# Designing a minibinder against Immediate-early protein 2

The target is Immediate-early protein 2, from Streptomycetaceae.

Target sequence: MPFFSLERTVPLSVEETWRRLTRWPRHGDAVPLTRVTSVPPGPTREGTRVVARSGLGPLAFEDPMEVTVWRPPVDGEPGLCRLEKRGRVILGWAQIEVRPGPGGRTRVEWQEDLRIRFLPSLFDDVVRHTSRTVFGRALNHLLRRP

Starting binder: EEEDEEEDEENEEEEEEEEAEENPRTLRIFPPMLPYALRLLRASGGNEAELELVKIILVMKVQVASQ

Computed backbone of the complex, before any changes:
């Protein structure tokens, strides 16, 4: 079960929704103090690494992720992307699904199984709430920008 | 109007985000997390993994506060 989920329904095609959510560098525009790159550059595929770097100068950390499932939407079929976290401290996975919804709209599900090593479960509610707020605003930003 | 159940779920997530912004519980819990991580860092002798934990907490605090 994921640590949290975000859901949105948007008046965009499935293909356009997918394109907006999988422009990895744009995720850096949506999250404060963060830059996101994909390695290698170019079209995403299984094995692509998506690396988020957050912070300022020496007070920065990375959240390296690997695309382990890449199924773009085809002919109205759902799109699915799975990212496995590959860092030492930020662990878990993220998953993005886009599917057709009613009235020509698109349903988005963003699931995050986020675990921070060394941090006791006592802090889970704070981490969940904080992460959900930051990622929720980022998701809104991505979906509103062509 | 009764179709609003789907809208209620979206509003539910939106309300949670609003509640997070307005709920002081989140702000009160945040300070104990940093002292805890600093104690781990000191106990580890400055290990890079524990230093990374401290950085994550500091950055999360800034991200929430600035937005």
């Amino acid at each position: 079960m994921p640590f949290f989920s975000l859901e949105r329904t948007v008046p965009l095609s499935v293909e356009e929704t997918w394109r907006r959510l999988t422009r990895w560098p744009r995720h850096g525009d949506a999250v404060p103090l963060t830059r996101v790159t994909s390695v290698p550059p170019g079209p995403t595929r299984e094995g692509t690494r998506v690396v988020a770097r957050s912070g300022l100068g020496p007070l920065a950390f990375e959240d390296p992720m690997e695309v382990t499932v890449w199924r773009p939407p085809v002919d109205g079929e759902p799109g699915l992307c799975r990212l496995e976290k590959r860092g030492r401290v930020i662990l878990g996975w993220a998953q993005i699904e886009v599917r057709p919804g009613p009235g020509g709209r698109t349903r988005v599900e963003w699931q995050e199984d986020l675990r921070i090593r060394f941090l006791p479960s006592l802090f889970d509610d704070v981490v969940r709430h904080t992460s959900r707020t930051v990622f929720g605003r980022a998701l809104n930003h991505l979906l509103r920008r062509p | 109007e009764e179709e609003d159940e789907e809208e209620d779920e979206e509003n539910e997530e939106e309300e949670e985000e609003e509640e997070a912004e307005e709920n002081p519980r989140t702000l009160r819990i945040f300070p104990p997390m940093l002292p805890y991580a600093l104690r781990l860092l000191r106990a580890s002798g400055g290990n890079e993994a524990e230093l990374e934990l401290v950085k994550i907490i500091l950055v999360m605090k800034v991200q929430v506060a600035s937005q």

All structures and effects here come from computer prediction, and none has been confirmed by experiment.

## The target's strands and neighboring loops

Q: Trial 1 changes the starting binder from E to A at position 5, F to E at position 30 and V to F at position 59. What happens?

A: Predicted binding is improved, and this design becomes the current lead. On the binder's third helix, V59 lay against target G55 and F61, whereas the larger F59 reaches L33, S54 and F61. On the second helix, E30 gives up the old ring's contact with target V126. Position 5 makes no lasting contact either way. The binder shifts, bringing its L53 onto target L119 and its M60 onto V127, while its Q63 loses a hydrogen bond to T34. Fuller aromatic packing at 59 is a plausible cause, but the three replacements cannot be separated.

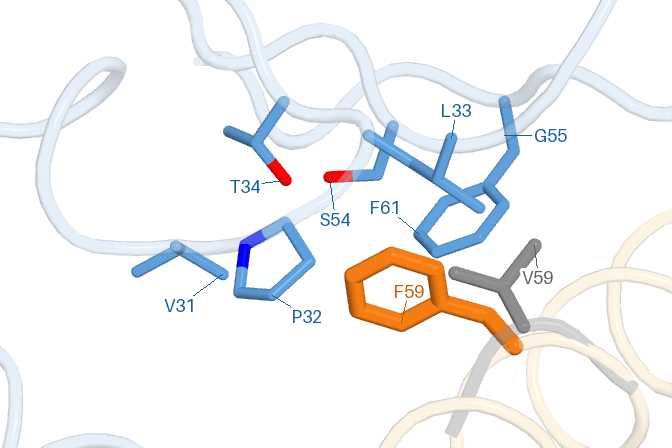
V to F at position 59 near target L33, S54 and F61, with the old side chain gray, the new one orange and target residues blue. Dashes in these pictures mark polar contacts in a single prediction; the text goes by what most predictions agree on, which may be fewer bonds.

Q: What comes of trial 2, with E to L at position 50 and I to L at position 57?

A: The pair is predicted to impair binding. On the third helix, L50 rests against target F118, which E50 only grazed, and position 57 stays at the fringe of target L119. Binder Y36 gains a hydrogen bond to the F118 backbone, but binder Q63 loses its hydrogen bond and packing with target P32. That loss may outweigh the gains.

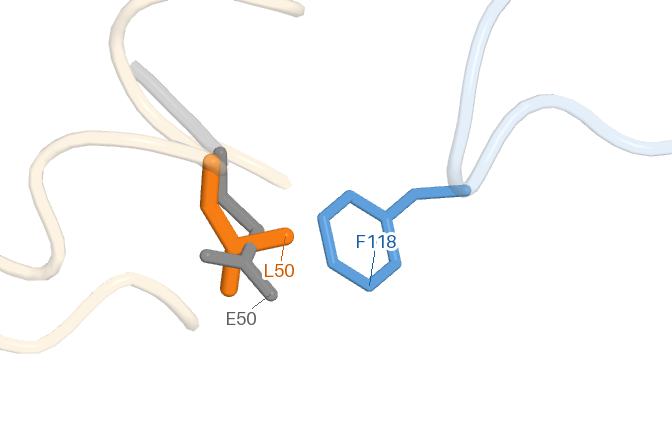
E to L at position 50, beside target F118.

Q: Trial 3 combines M to V at position 33, E to R at position 50 and E to N at position 52. How does it fare?

A: Predicted binding is sharply reduced, and the binder cannot be placed reliably. In the current lead, M33 spans target L119, F123 and V126, while E52 forms a salt bridge with target R88. Valine has less reach, asparagine has no charge, and R50 adds positive charge near an arginine-bearing surface. Any of these could contribute.

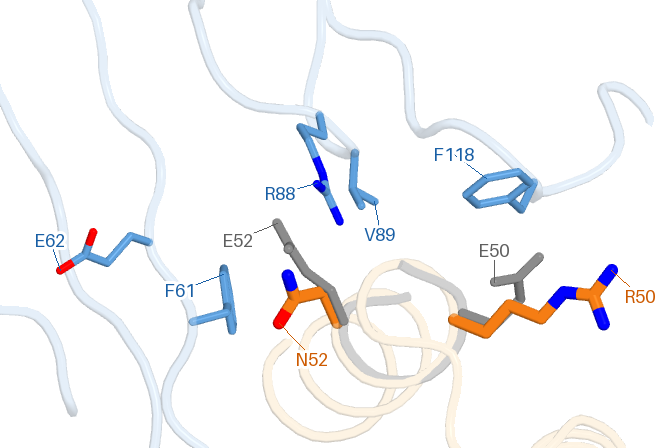
E to N at position 52 and E to R at position 50, near target R88, V89 and F118.

Q: What follows in trial 4 from M to L at position 33, F to Y at position 59 and S to T at position 66?

A: Together they are predicted to impair binding. Y59 keeps ring contacts with target S54 and F61 and adds hydrogen bonds to T34 and the P32 backbone. However, the binder shifts and its Q63 loses its own bond to that backbone. Binder L33 retains only F123 of methionine's three partners, and T66 loses serine's faint contact with target P32. The new hydrogen bonds apparently do not make up for these losses.

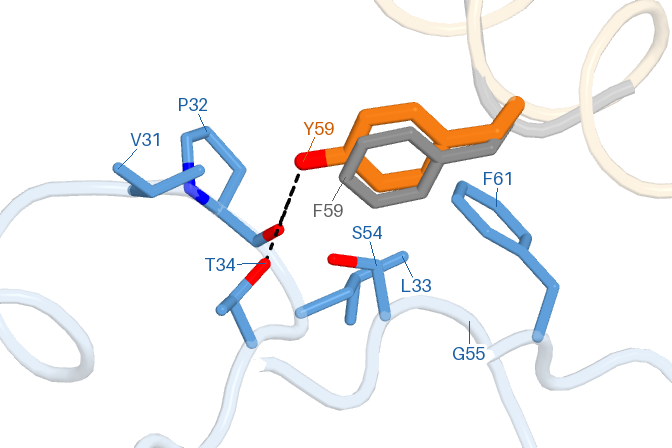
F to Y at position 59, near target P32, T34, S54 and F61.

## The interface rim and the binder's third helix

Q: Trial 5 brings E to L at position 7 and T to V at position 26. What is the effect?

A: Predicted binding is essentially unchanged, so the current lead stays. These positions, on the first and second helices, make no lasting target contact before or after. Binder P31 picks up target V126, with no evident benefit.

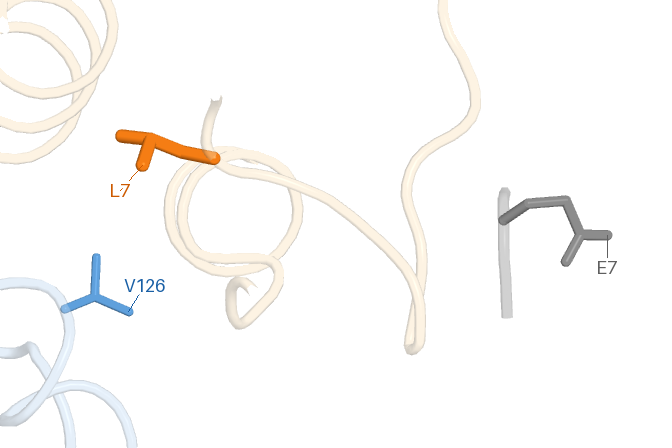
E to L at position 7 near target V126, with the old binder overlaid on the new pose.

Q: How does trial 6 turn out, with E to Y at position 15, E to D at position 48 and F to Q at position 59?

A: Predicted binding falls steeply, leaving no trustworthy arrangement of the complex. Binder E15 had no stable contact, but E48 formed a salt bridge with target R88, which the shorter aspartate may struggle to reach. Q59 puts a polar amide where a ring lay against target L33, S54 and F61. Either change could be costly.

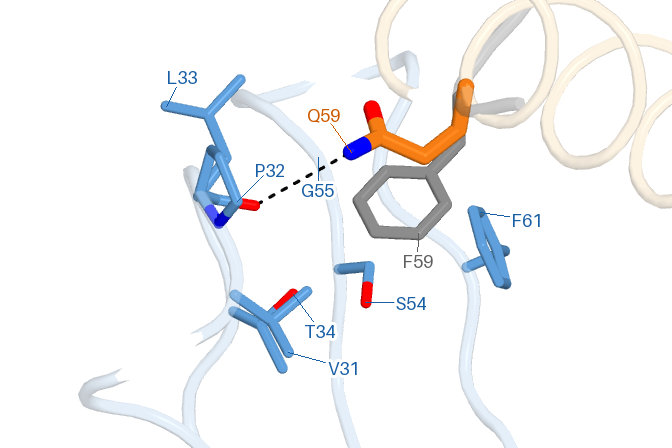
F to Q at position 59, near target L33, S54 and F61.

Q: Trial 7 makes only T to V at position 26. What does it do?

A: This replacement is predicted to impair binding. It exchanges a hydroxyl for a methyl group, but neither residue holds a contact with the target. The one gain is a hydrogen bond from binder Q67 to target R137, so the contacts do not explain the decline.

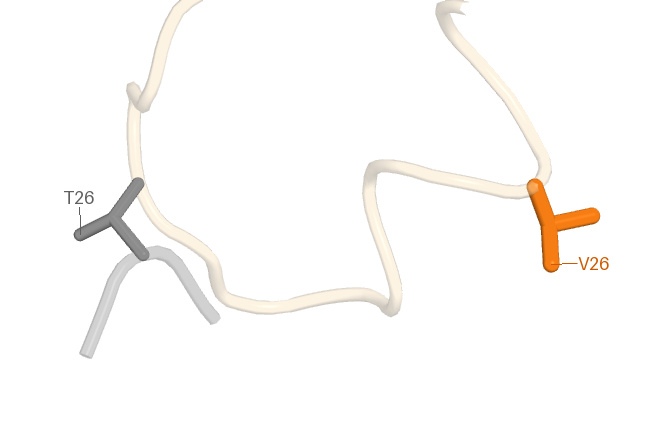
T to V at position 26, with the old binder overlaid on the new pose and no target residue close enough to draw.

Q: What about trial 8, with K to R at position 55 and I to F at position 57?

A: The pair is predicted to impair binding severely, and no dependable placement emerges. Binder K55 hydrogen-bonds to the backbone of target P58 and lays its chain along target L59 and F61. Arginine keeps the charge, but its broad tip may not fit there. A bulky ring at 57, previously just brushing target L119, could also be responsible.

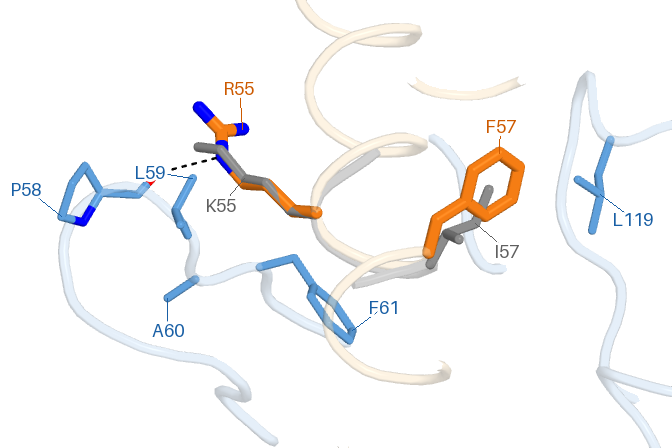
K to R at position 55 and I to F at position 57, near target P58, L59, F61 and L119.

## The target's loops at F118, R88 and P32

Q: Trial 9 makes E to V at position 50 alone. What results?

A: The replacement is predicted to improve binding, and it joins the current lead. V50 sits against target F118, which glutamate hardly reached. Binder L40 also meets that ring, Y36 hydrogen-bonds to the F118 backbone, and the backbone of binder E48 bonds to target R88. A compact nonpolar group probably suits the ring better than a carboxylate. Leucine also reached F118 in trial 2, so that contact alone is no guarantee; its size or the accompanying replacement may account for the difference.

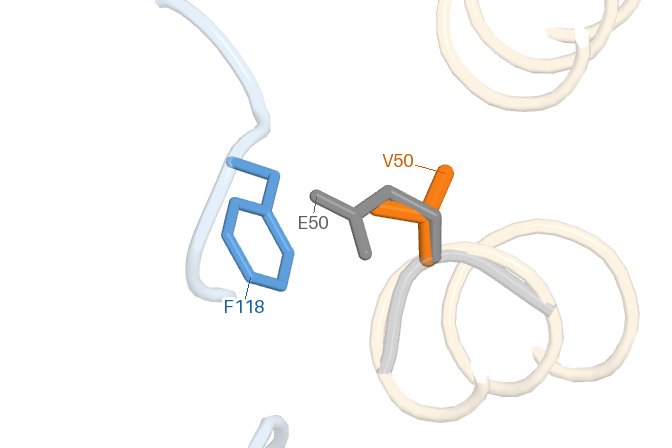
E to V at position 50, beside target F118.

Q: Trial 10 joins E to Y at position 52, L to M at position 53 and F to T at position 59. Where does that lead?

A: Predicted binding is greatly reduced, with the binder's position left uncertain. Y52 cannot form glutamate's salt bridge with target R88, M53 alters a side chain that lay on F118 and L119, and T59 is much smaller than the ring that covered S54 and F61. With all three disturbed, no single cause stands out.

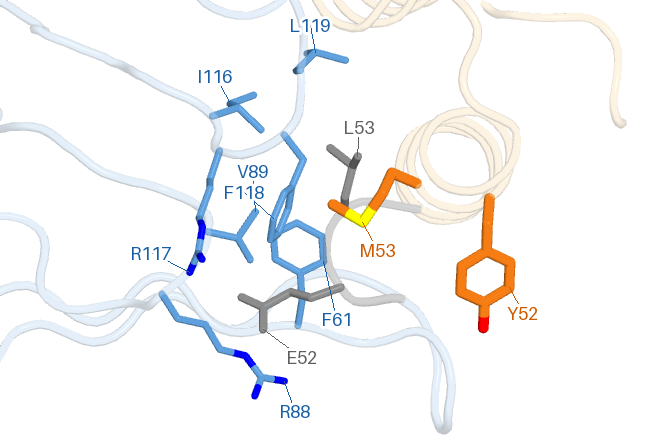
L to M at position 53 and E to Y at position 52 near target R88, F118 and L119, with the variant overlaid on the earlier pose.

Q: In trial 11, what does Q to E at position 63 do?

A: It is predicted to impair binding heavily, and the complex no longer has a reliable structure. Binder Q63, late in the third helix, hydrogen-bonds to the backbone of target P32 and touches V134. Proline's backbone can only accept a hydrogen bond. Glutamate has nearly glutamine's shape but lacks its donor, so it probably loses the bond while placing a charge among nonpolar residues.

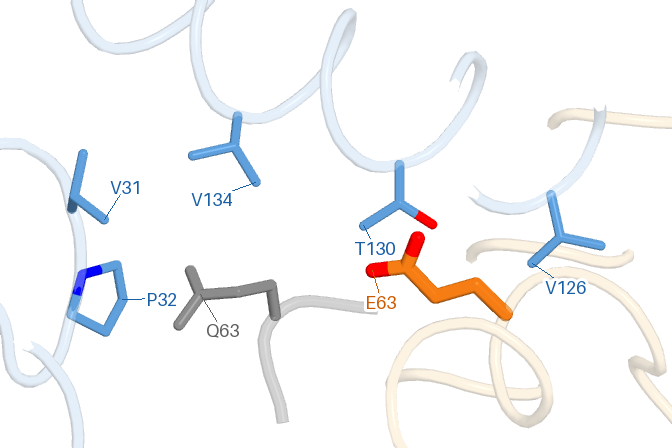
Q to E at position 63 near target P32 and V134, with the variant overlaid on the earlier pose.

Q: Trial 12 pairs K to W at position 55 with F to L at position 59. How does the design respond?

A: A large drop in binding is predicted, with no convincing fit to the target. Both original residues lie against target F61. Tryptophan is unlikely to reproduce lysine's slender reach to the P58 backbone, and leucine lacks phenylalanine's flat face. Keeping hydrophobic side chains here appears insufficient.

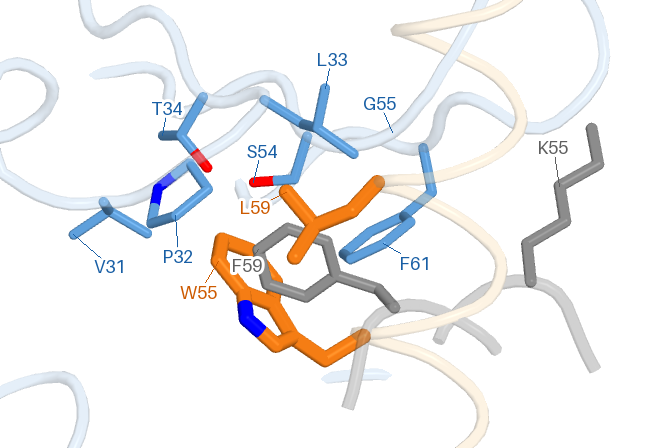
K to W at position 55 and F to L at position 59 near target S54 and F61, with the variant overlaid on the earlier pose.

## The target's helical face and its surroundings

Q: What is the effect of E to S at position 9 in trial 13?

A: Predicted binding stays about level, and the replacement is not kept. E9, on the binder's first helix, only skims target H129, and S9 makes no lasting contact. That glancing touch seems to contribute little.

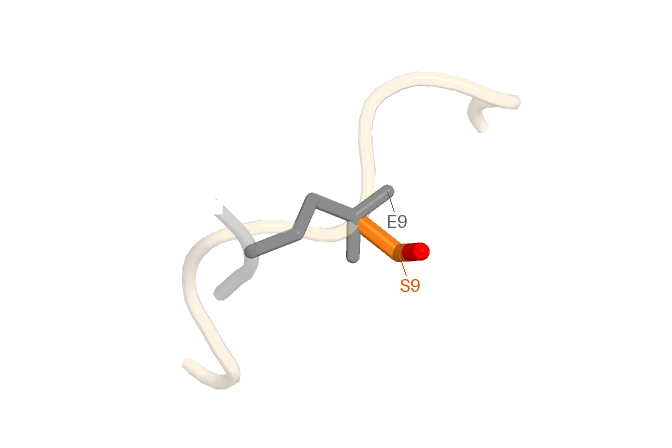
E to S at position 9, with the old binder overlaid on the new pose and no target residue close enough to draw.

Q: Trial 14 tests E to M at position 30 with F to R at position 59. What happens?

A: Predicted binding is drastically reduced, and the binder finds no credible placement. E30 had no stable target contact to lose. R59 brings a flexible, charged chain to the site where a ring lay on target S54 and F61, making it the likelier cause, though it is not tested alone.

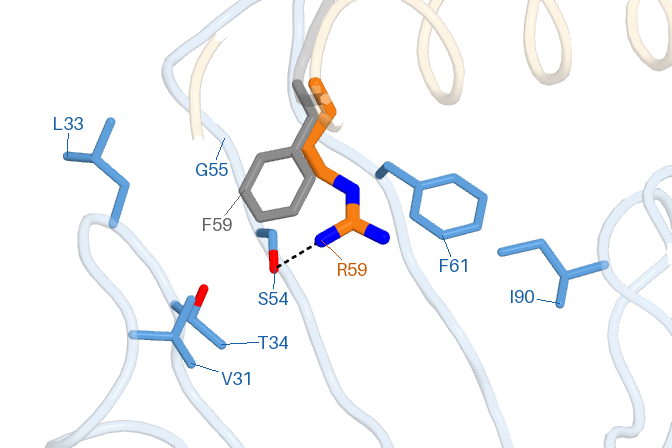
F to R at position 59, near target L33, S54, F61 and I90.

Q: How does trial 15 fare, with V to W at position 64 and S to I at position 66?

A: These replacements are predicted to impair binding. Near the end of the third helix, W64 meets target V126 and H129 instead of T130, and I66 presses on target P32, which serine only brushed. The binder shifts: its L40 and V50 leave target F118, and its M33 leaves L119. Extra bulk at this end may pry the other end loose.

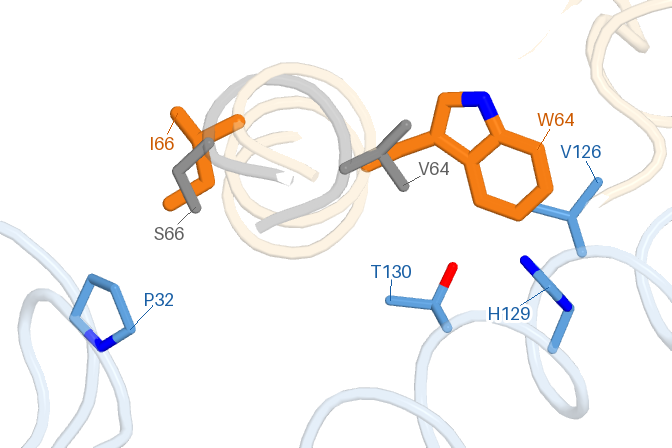
V to W at position 64 and S to I at position 66, near target P32, V126, H129 and T130.

Q: Trial 16 makes L to F at position 53. What comes of it?

A: Little change in binding is predicted, so leucine stays. F53 keeps target F118 and L119 and adds I116, but binder M33 loses L119. The ring seems to be accommodated, with gain and loss roughly cancelling.

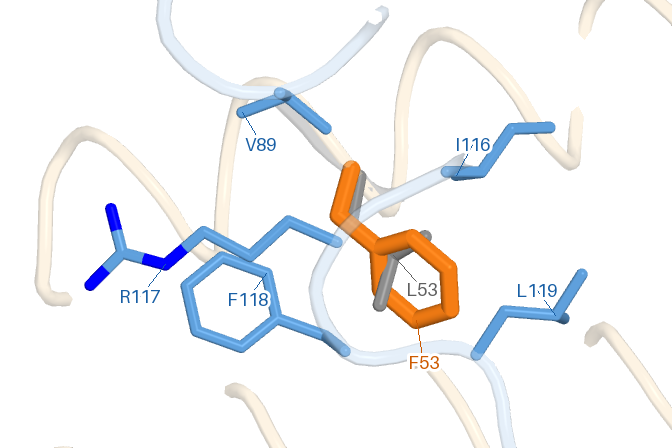
L to F at position 53, near target I116, F118 and L119.

Q: Trial 17 combines T to V at position 26 with P to F at position 32. What is the result?

A: Predicted binding is improved, and both replacements enter the current lead. Binder F32 lies against target F123, which proline scarcely touched. The binder shifts, and V26, at a previously unengaged position, meets target D125, V126 and H129. Binder R25 forms a salt bridge with D125 and I29 reaches L122 and F123, although E48 loses its backbone bond to R88. Since V26 alone was unfavorable in an earlier lead, the new ring or the loss of proline may seat the second helix so that valine becomes useful. F32 is never tested alone.

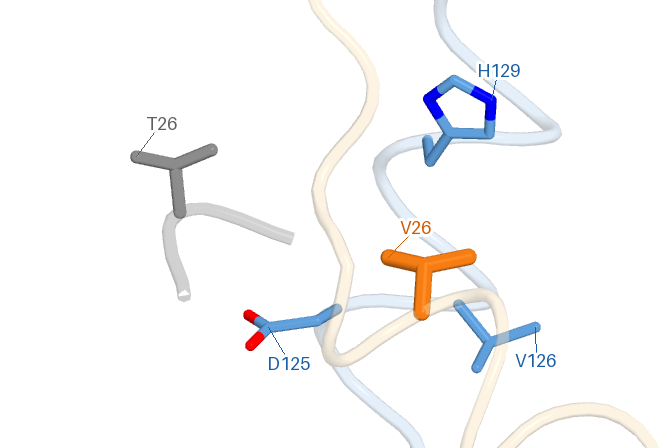
T to V at position 26 near target D125, V126 and H129, with the old binder overlaid on the new pose.

## The loops around target R88 and F61

Q: What follows in trial 18 from D to T at position 8 and A to D at position 49?

A: Predicted binding is about the same, and neither is carried forward. Position 8 stays clear of the target. Binder D49 keeps alanine's contacts with target R88 and F118, adds V89, and forms salt bridges with R88 and R117. Meanwhile, binder E52 loses its bridge to R88 and I29 loses L122. The acids may simply compete for one arginine.

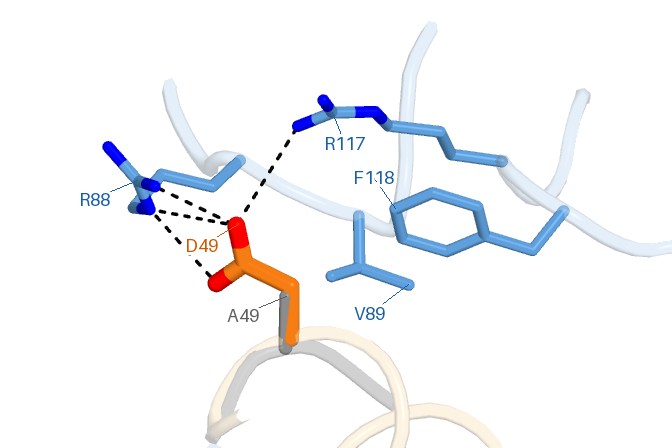
A to D at position 49, near target R88, V89, R117 and F118.

Q: Trial 19 makes F to K at position 32 and K to E at position 55. How does it turn out?

A: The pair is predicted to impair binding greatly, leaving the binder's placement in doubt. K32 puts a charge where a ring met target F123. E55 cannot donate lysine's hydrogen bond to the target P58 backbone and offers less nonpolar chain to L59 and F61. Either loss could matter.

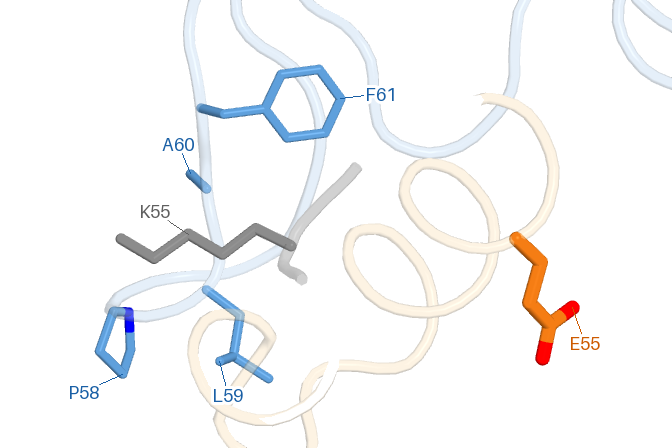
K to E at position 55 near target P58, L59 and F61, with the variant overlaid on the earlier pose.

## The interface as a whole

The best design overall comes from trial 17, with a confidently modelled interface and predicted binding far better than the start. It carries E to A at position 5, T to V at position 26, F to E at position 30, P to F at position 32, E to V at position 50 and V to F at position 59.

Its sequence: EEEDAEEDEENEEEEEEEEAEENPRVLRIEPFMLPYALRLLRASGGNEAVLELVKIILFMKVQVASQ

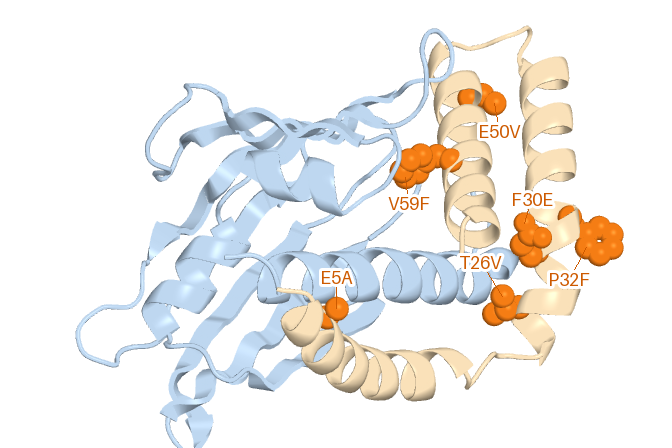
The whole final complex, with the target pale blue, the binder pale orange and side chains that differ from the start as orange spheres.

The predictions favor nonpolar coverage of the target by the binder's second and third helices. On the second, V26, I29, F32, M33 and Y36 cover the target stretch from L119 to H129, with V26 favored only alongside F32. On the third, compact V50 meets target F118, leucine or phenylalanine at 53 meets F118 and L119, and I56 and F59 lie against F61. Every alternative to F59 fared worse, though always with other replacements.

The favored polar contacts are specific: hydrogen-bond donors at binder 36, 55 and 63 for the backbones of target F118, P58 and P32, acids at 48 and 52 for target R88, and R25 for target D125.

The predictions argue most directly against glutamate at binder position 63. Combined replacements also caution against losing K55 or E52, shortening M33, placing charge at 32 or 59, and adding bulk at 64 and 66. Another acid near target R88, or changes at binder positions 7 to 9, show no predicted benefit.